# Fitting a minibinder to an Acinetobacter excinuclease

A protein surface that mixes hydrophobic side chains with charges and exposed backbone poses a chemical problem: a binder must cover the greasy parts without stranding polar groups away from water. Here that surface belonged to an excinuclease from an unclassified Acinetobacter, possibly a single domain of it, and the binder was a 63-residue miniprotein.

Target sequence: MSIKKMAFVAVLSVLGMSTSYAADKMYNYNFNDAVNRAIADGVLDGSVKFYLAGTQSGGKLIEAGVVTNKKTNGFAKSAEGSCDHVLRSALIQLQNAAQQKGANAVTNIVSFYKSNETKSTTSYQCAKGTLMTGVALKGNLVKL

Starting binder: MSELEEMYEILKEKLDPDEAEFFEFDDAVDIVNDAAESQPPSLKYVYLPFYINGEKLKFILRR

Predicted complex (target, then binder):
Amino acid sequence: MSIKKMAFVAVLSVLGMSTSYAADKMYNYNFNDAVNRAIADGVLDGSVKFYLAGTQSGGKLIEAGVVTNKKTNGFAKSAEGSCDHVLRSALIQLQNAAQQKGANAVTNIVSFYKSNETKSTTSYQCAKGTLMTGVALKGNLVKL
Amino acid sequence: MSELEEMYEILKEKLDPDEAEFFEFDDAVDIVNDAAESQPPSLKYVYLPFYINGEKLKFILRR
């Protein structure tokens, strides 16, 4: 009778598991530098200003909690290059939303990756995985 | 099934289970839209290369 020894074999399902390291790598890059580069390259027209949480107060609130979530193919791209590219996509979406609503700024910007808020006064968060690189932002459309 | 839906299902099947859990259809839509914006608008197709578990995949989707 080996039923009790089969209980020892059940331990194999716990001890024999391998860990996976395929989870996204998280990066933080300077936000204002990226915005300034996007303006200099003509990707943003400069009509809408962008402010991380804690760096700008006041203004008339037009719409709170606007979310953008952008992704790009991660194949054969550097983390910094792909993060910069996908941040620009997110900023374009926010610029367009602000312009359509009569706002001239997006304030209280936080990183919003997988619905988790990450506040920083200097940086945005970018995730790089096997298939894709992504940036998610949440902010308020305001008229300053 | 659209070409985009077919691509999504193939990629989902090729990924390890842990990665597949995080890969949603909206992610595939975002990747395709980004590629379409990044490639010449005169092309009738959008090219999407991937590298998964040592395998190179290439999808060619109609605009």
């Amino acid at each position: 009778m080996s039923i009790k020894k089969m209980a020892f074999v059940a331990v194999l399902s716990v001890l024999g598991m391998s860990t996976s390291y395929a989870a996204d790598k998280m990066y933080n890059y300077n936000f204002n530098d990226a915005v300034n580069r996007a303006i200099a390259d003509g990707v943003l027209d400069g009509s809408v200003k962008f402010y991380l949480a804690g760096t700008q107060s006041g203004g008339k609130l037009i719409e709170a909690g606007v979310v953008t979530n952008k992704k790009t193919n991660g194949f054969a791209k550097s983390a910094e290059g792909s993060c910069d590219h996908v941040l620009r996509s997110a900023l374009i979406q926010l610029q367009n939303a602000a312009q359509q609503k009569g706002a001239n700024a997006v304030t209280n910007i936080v990183s919003f990756y997988k619905s988790n808020e990450t506040k920083s006064t200097t940086s945005y968060q970018c995730a790089k995985g096997t298939l894709m690189t992504g940036v998610a932002l949440k902010g308020n459309l305001v008229k300053l | 099934m659209s070409e985009l839906e077919e691509m999504y299902e193939i990629l989902k099947e090729k990924l390890d289970p842990d990665e597949a859990e995080f890969f949603e259809f909206d992610d595939a839509v975002d990747i395709v839209n980004d590629a379409a914006e990044s490639q010449p608008p005169s092309l009738k197709y959008v090219y999407l290369p991937f590298y998964i578990n040592g395998e190179k995949l290439k999808f060619i989707l109609r605009r």

All structures and outcomes were computed, not measured, with each edit assessed from the interface of a modelled complex. Each step edited the best design so far, the incumbent, and was compared with it.

## Leu15 to Tyr, Asp30 to Thr, Asp34 to Val and Ile52 to Ser

These four edits gave a poorer predicted binder, so the starting design stayed. Originally, binder Leu15 and Ile52 lay against target Leu131, Asp30 formed a salt bridge with target Lys71, and Asp34 hydrogen-bonded to target Thr72 and His85. The variant could not be placed reliably, leaving its contacts unknown and no single edit to blame.

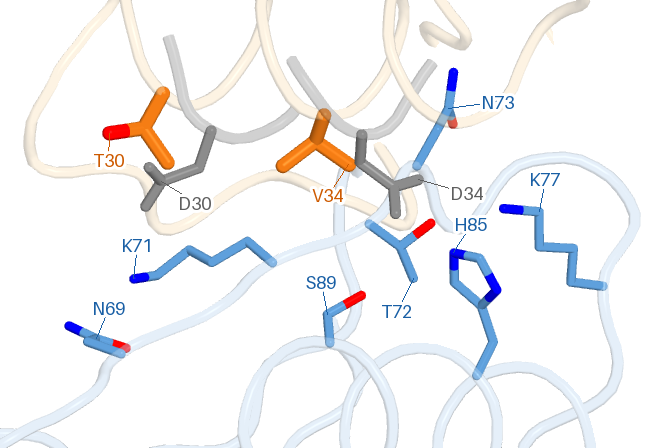
Asp34 to Val and Asp30 to Thr, overlaid on the earlier pose near target Lys71, Thr72 and His85, with old side chains gray, new ones orange and target residues blue. In every panel, a dashed line is a polar contact in that particular model; the text follows the consensus of the predictions, so the two can differ.

## Phe22 to Met and Ala35 to Val

Computed binding went up sharply with this pair, which became part of the incumbent. Binder Phe22, in helix 2, had only grazed target Lys114 and Met132. Its replacement packed against Met132 and made a backbone hydrogen bond to target Lys71. In binder helix 3, Val35 reached target Phe75, where alanine had made no lasting contact. Better hydrophobic fit is a plausible cause, but the binder also took a different pose, and neither edit was tested alone.

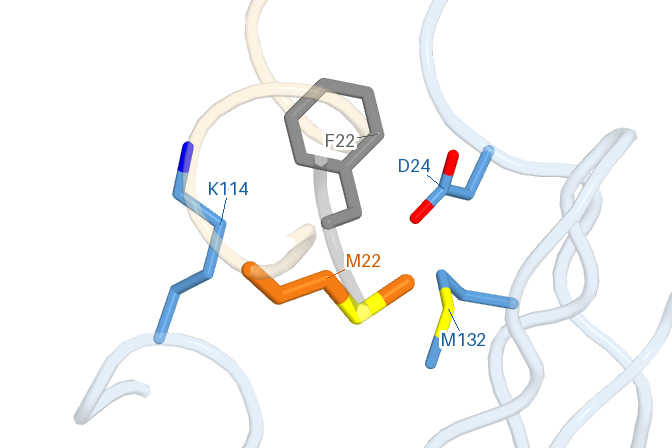
Phe22 to Met beside target Asp24, Lys114 and Met132.

## Asp16 to Thr, Asp27 to Leu, Asp30 to Thr and Arg62 to Gln

The result was a much poorer predicted binder, which was discarded. Binder Leu27 still touched target Met132 but could not replace aspartate's salt bridge to target Lys71. Binder positions 16 and 62 let go of target Ala22 and Ser2, respectively, while position 30 remained marginal. As the pose shifted, binder Glu19 also lost hydrogen bonds to the backbone of target Thr130 and Leu131. Any of these losses could have contributed.

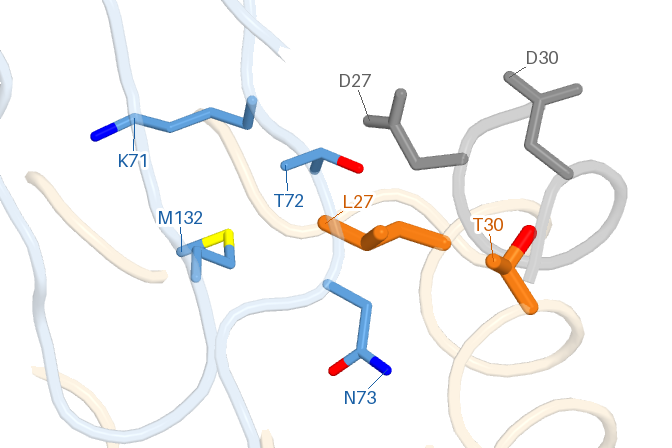
Asp27 to Leu and Asp30 to Thr near target Lys71, Thr72, Asn73 and Met132.

## Ile31 to Tyr

Changing Ile31 to Tyr in helix 3 sent computed binding far down, and isoleucine stayed. Both side chains rested on target Asn73, Phe75 and Leu131, but the larger ring apparently pushed the binder out of position. Binder Leu11 left target Leu131, Phe50 left target Phe75, and Asp34 traded its salt bridge with target Lys77 for contact with that phenylalanine.

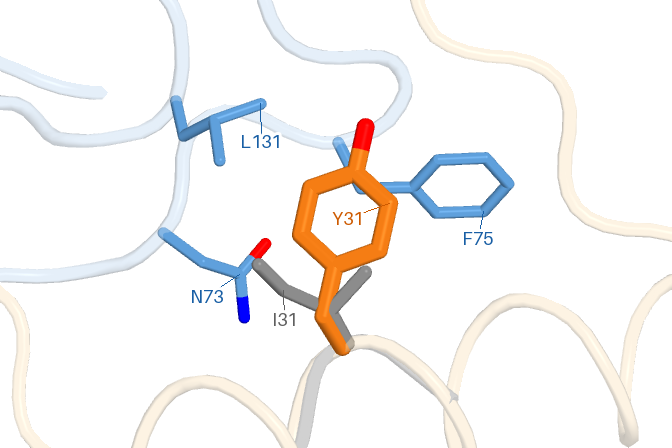
Ile31 to Tyr among target Asn73, Phe75 and Leu131, with the old binder overlaid on the new pose.

## Glu3 to Asp

Shortening Glu3 to Asp left computed binding about level, and the edit was not kept. This helix 1 position exchanged packing against target Ile3 for a faint touch on target Lys5, suggesting that neither contact mattered much.

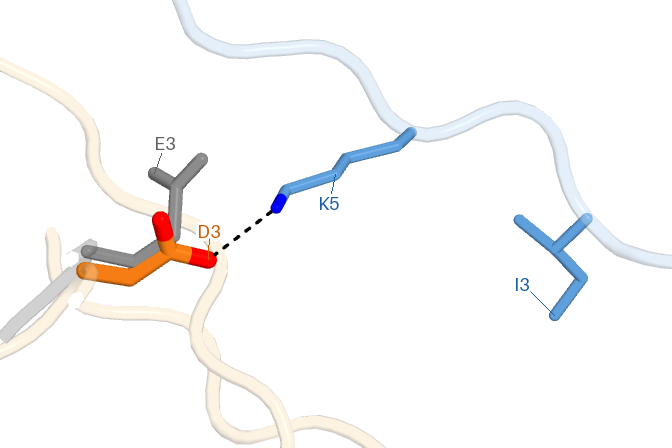
Glu3 to Asp near target Ile3 and Lys5.

## Glu19 to Thr

Glu19 to Thr made a far poorer predicted binder and was rejected. From helix 2, the glutamate had hydrogen-bonded to the backbone of target Thr130, Leu131 and Met132. A carboxylate suits such a stretch because it can accept bonds from successive backbone NH groups. Threonine was probably too short to do likewise, although the variant yielded no dependable pose to inspect.

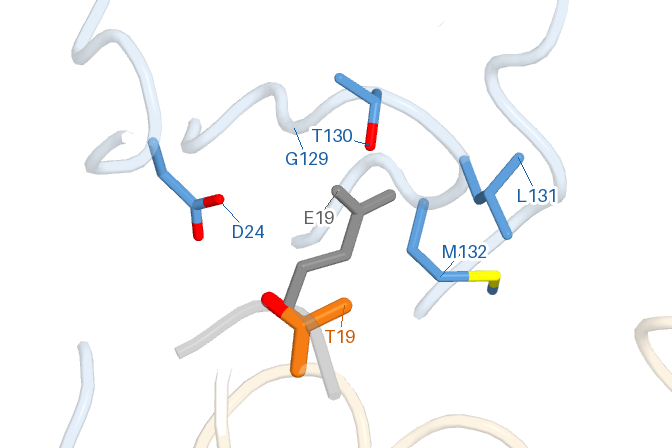
Glu19 to Thr with target Asp24 and Gly129 through Met132.

## Asp30 to Ser

With Asp30 changed to Ser, computed binding went up, giving a new incumbent. Aspartate in helix 3 had merely brushed target Asn73, whereas serine hydrogen-bonded to it. A small hydroxyl may fit beside that amide more easily than a carboxylate. The pose also shifted, with binder Glu24 replacing Asp27 in packing against target Lys71.

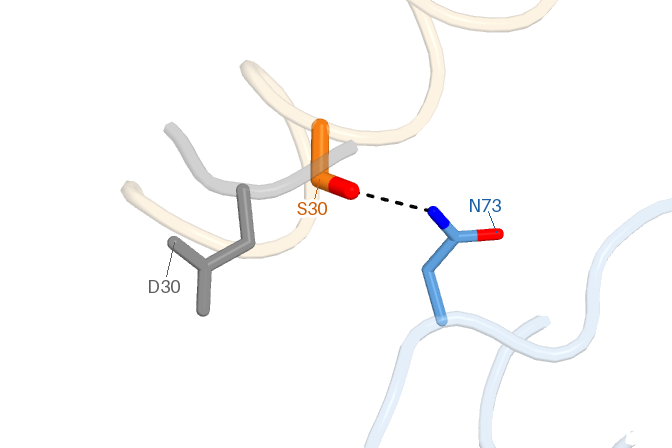
Asp30 to Ser beside target Asn73.

## Glu24 to Asp and Asp34 to Gln

Together these edits made little difference to computed binding, and the incumbent stood. Either acid at binder loop position 24 paired with target Lys71. Binder Gln34 retained a hydrogen bond to target Asn73 and swapped the salt bridge with target Lys77 for a bond to the backbone of target Phe75, seemingly an even trade.

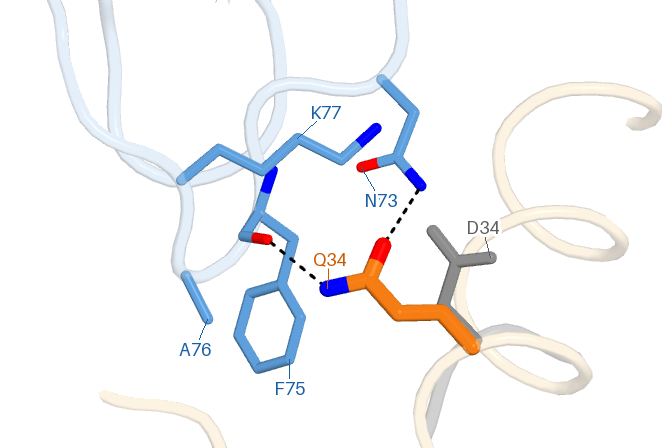
Asp34 to Gln near target Asn73, Phe75 and Lys77.

## Glu24 to Asp and Asp27 to Gly

Computed binding held steady, and this pair was set aside. Binder Gly27 gave up the salt bridge to target Lys71 and most contact with target Met132, against which binder Glu19 also stopped packing. Binder Asp24 still paired with the lysine, however, and Ser30 gained a backbone hydrogen bond to target Asn73, which may have compensated.

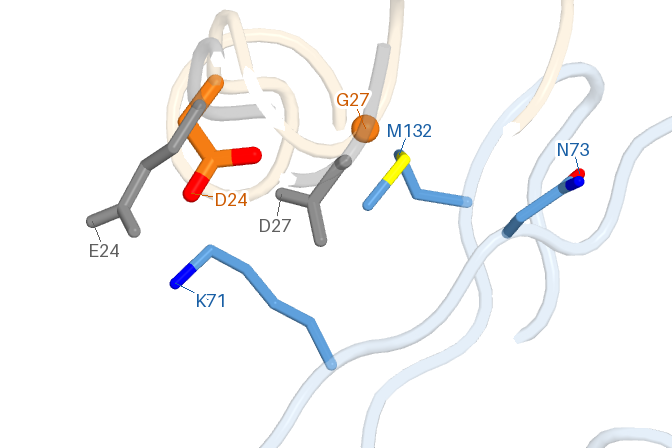
Glu24 to Asp and Asp27 to Gly near target Lys71, Asn73 and Met132.

## Glu19 to Gln, Ser30 to Ala, Pro49 to Ala and Lys58 to Tyr

This combination lowered computed binding steeply and was dropped. Binder Gln19 kept the hydrogen bonds to the target backbone, though a neutral amide may make them weaker. Binder Ala30 lacked the hydroxyl that had bonded to target Asn73. In the shifted pose, binder Ala49 met target Thr19 and Ser20, and Tyr58 met target Phe8. Those additions evidently did not offset the losses, whichever mattered most.

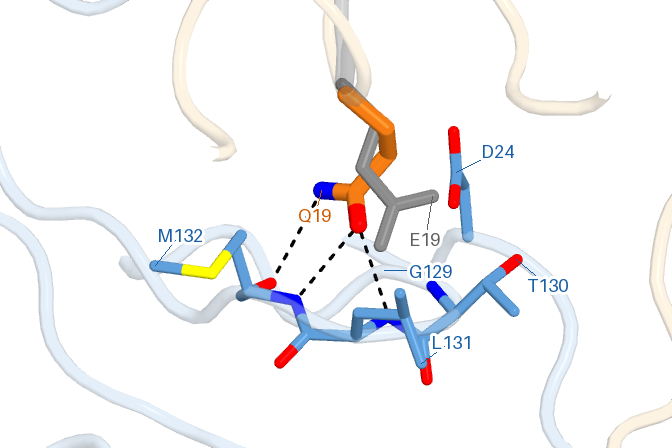
Glu19 to Gln with target Asp24 and Gly129 through Met132, the old binder overlaid on the new pose.

## Glu24 to Asp, Asp34 to Gln, Pro49 to Lys and Tyr51 to Asp

The variant was a better predicted binder, and all four edits were carried forward. Binder Asp24 kept the salt bridge to target Lys71, and Gln34 again bonded to target Asn73 and Phe75 while releasing Lys77. That pair had been neutral on its own, which implicates the strand 1 edits, alone or in concert with it. Yet binder positions 49 and 51 only skimmed target Phe75 and Thr130, before and after. The pose shifted, but the contacts do not explain the gain.

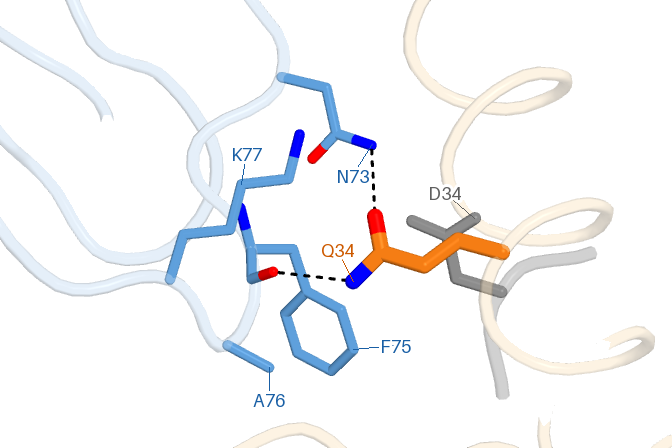
Asp34 to Gln alongside target Asn73, Phe75, Ala76 and Lys77.

## Asp16 to Ser

Asp16 to Ser produced a comparable predicted binder and was not adopted. This binder loop lost a hydrogen bond to the backbone of target Ala23, while its Ser16 and Pro17 settled against target Tyr21, perhaps balancing the loss.

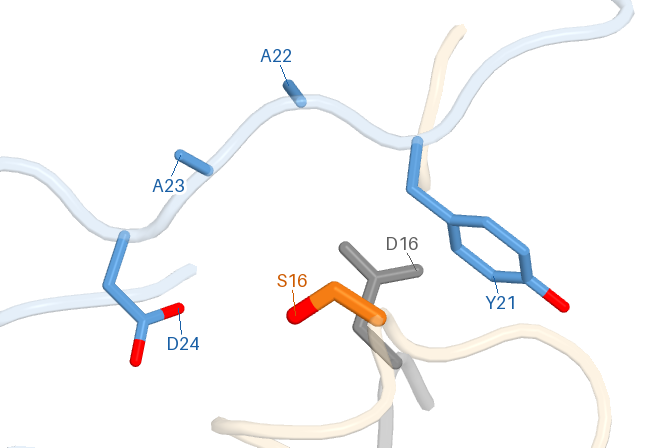
Asp16 to Ser near target Tyr21 through Asp24.

## Met22 to Arg

Computed binding fell heavily when Met22 became Arg, so methionine remained. Arginine gained a salt bridge with target Asp24 and a hydrogen bond to the backbone of target Met132, but lost methionine's packing against target Lys71 and Met132. The new bonds probably could not repay both the lost packing and the cost of stripping water from a charge.

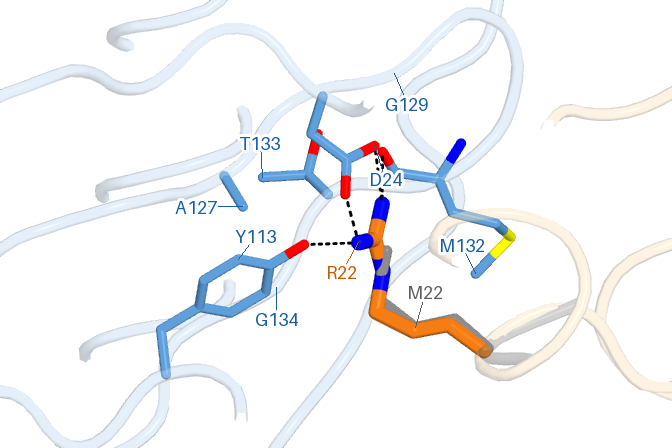
Met22 to Arg among target Asp24, Tyr113 and Met132.

## Glu3 to Ser, Met22 to Lys, Ile31 to Phe and Arg62 to Asn

A much poorer predicted binder emerged, and none of these edits survived. In a different pose, binder Lys22 had no stable partner, and Phe31 left target Phe75 and Leu131 to graze Val11. Binder Asn62 gained a backbone hydrogen bond to target Asn73, while position 3 stayed unengaged. The earlier single edits make charge at 22 and bulk at 31 the likely causes.

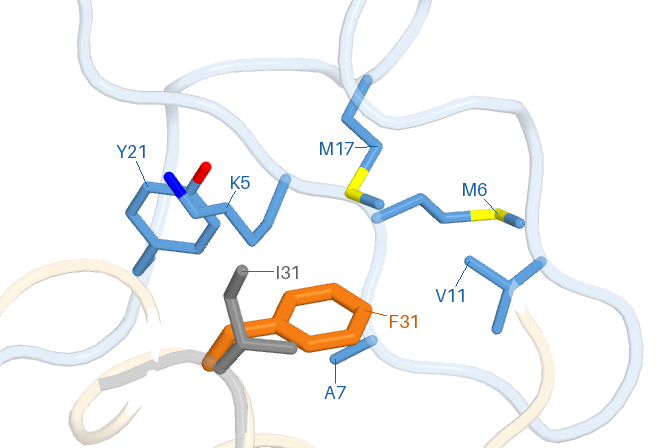
Ile31 to Phe near target Val11, Met17 and Tyr21, with the old binder overlaid on the new pose.

## Ser30 to Lys and Lys49 to Arg

These two edits brought computed binding down, leaving the incumbent in place. Binder Lys30 lost serine's hydrogen bond to target Asn73 and found no substitute. Binder position 49 hardly reached target Phe75 either way, so the missing bond is the likelier explanation.

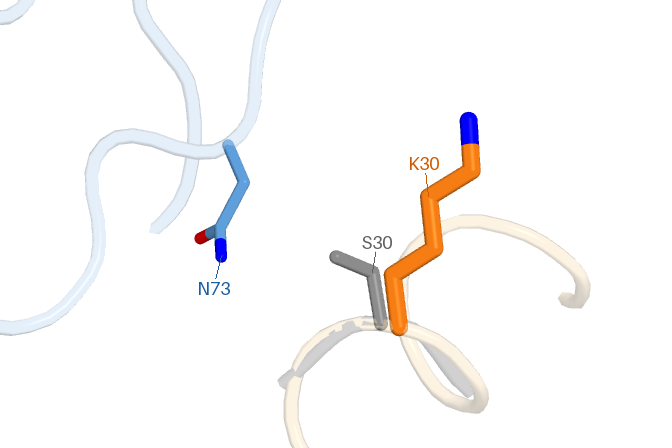
Ser30 to Lys with target Asn73.

## Tyr45 to His

Computed binding was essentially unchanged by Tyr45 to His, which was not retained. Neither ring at this strand 1 position made lasting contact with the target.

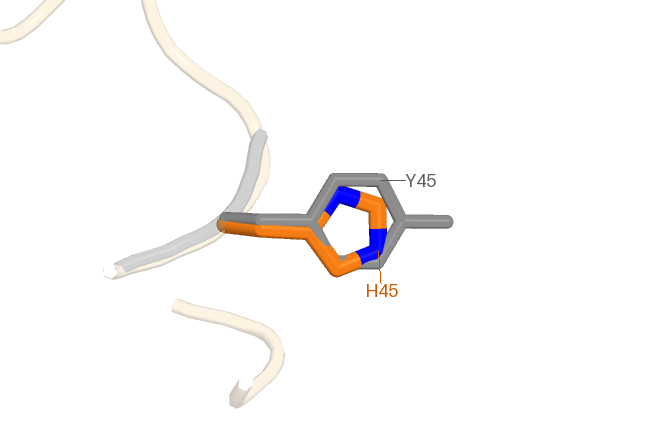
Tyr45 to His, the old binder overlaid on the new pose, with no target residue near enough to draw.

## Glu3 to Arg, Leu15 to Phe, Phe50 to Met and Lys56 to Arg

This set gave a far poorer predicted binder and was rejected. Binder Glu3 and Lys56 had made no regular target contact, whereas Leu15 and Phe50 had both covered target Leu131, with Phe50 also meeting target Phe75. Disturbing that hydrophobic cluster is a reasonable suspect, but the variant's pose was too uncertain to confirm it.

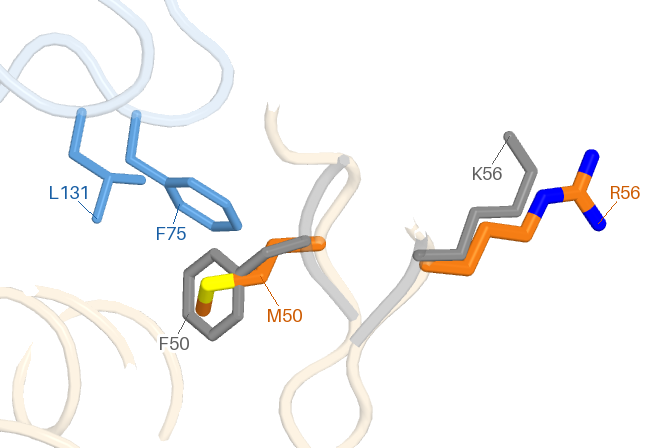
Phe50 to Met and Lys56 to Arg with target Phe75 and Leu131.

## What the target wants from a binder

Best design overall: MSELEEMYEILKEKLDPDEAEMFDFDDAVSIVNQVAESQPPSLKYVYLKFDINGEKLKFILRR

This design combined Phe22 to Met, Glu24 to Asp, Asp30 to Ser, Asp34 to Gln, Ala35 to Val, Pro49 to Lys and Tyr51 to Asp. It was a far better predicted binder than the start, with a confidently modelled interface.

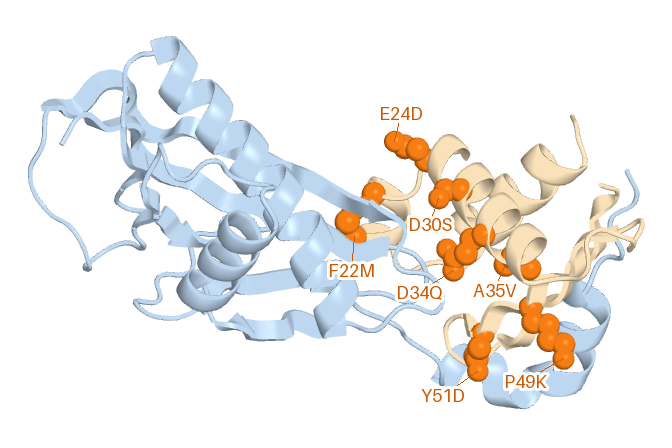
The final complex, with the target pale blue, the binder pale orange and side chains that differ from the start as orange spheres.

The predictions favor well-fitted hydrophobic cover for three target residues. Leu131 was met by binder Leu11, Leu15, Phe23, Ile31 and Phe50; target Phe75 by binder Ile31, Val35 and Phe50; and target Met132 by binder Met22 and Phe23. Position 22 did best with a flexible, uncharged chain, and position 31 with an aliphatic one.

Around that core, they favor binder Glu19 for the target backbone from Thr130 to Met132, and a small hydroxyl at binder position 30 for target Asn73. Binder acids at 24 and 27 paired with target Lys71, though the one at 27 appeared dispensable, and position 34 accepted Asp or Gln.

In the binder, the models argue against a short side chain at 19, a positive charge at 22, an aromatic ring at 31 and, less certainly, losing serine at 30. New contacts did not reliably raise computed binding when they came at the expense of this core or its hydrogen bonds.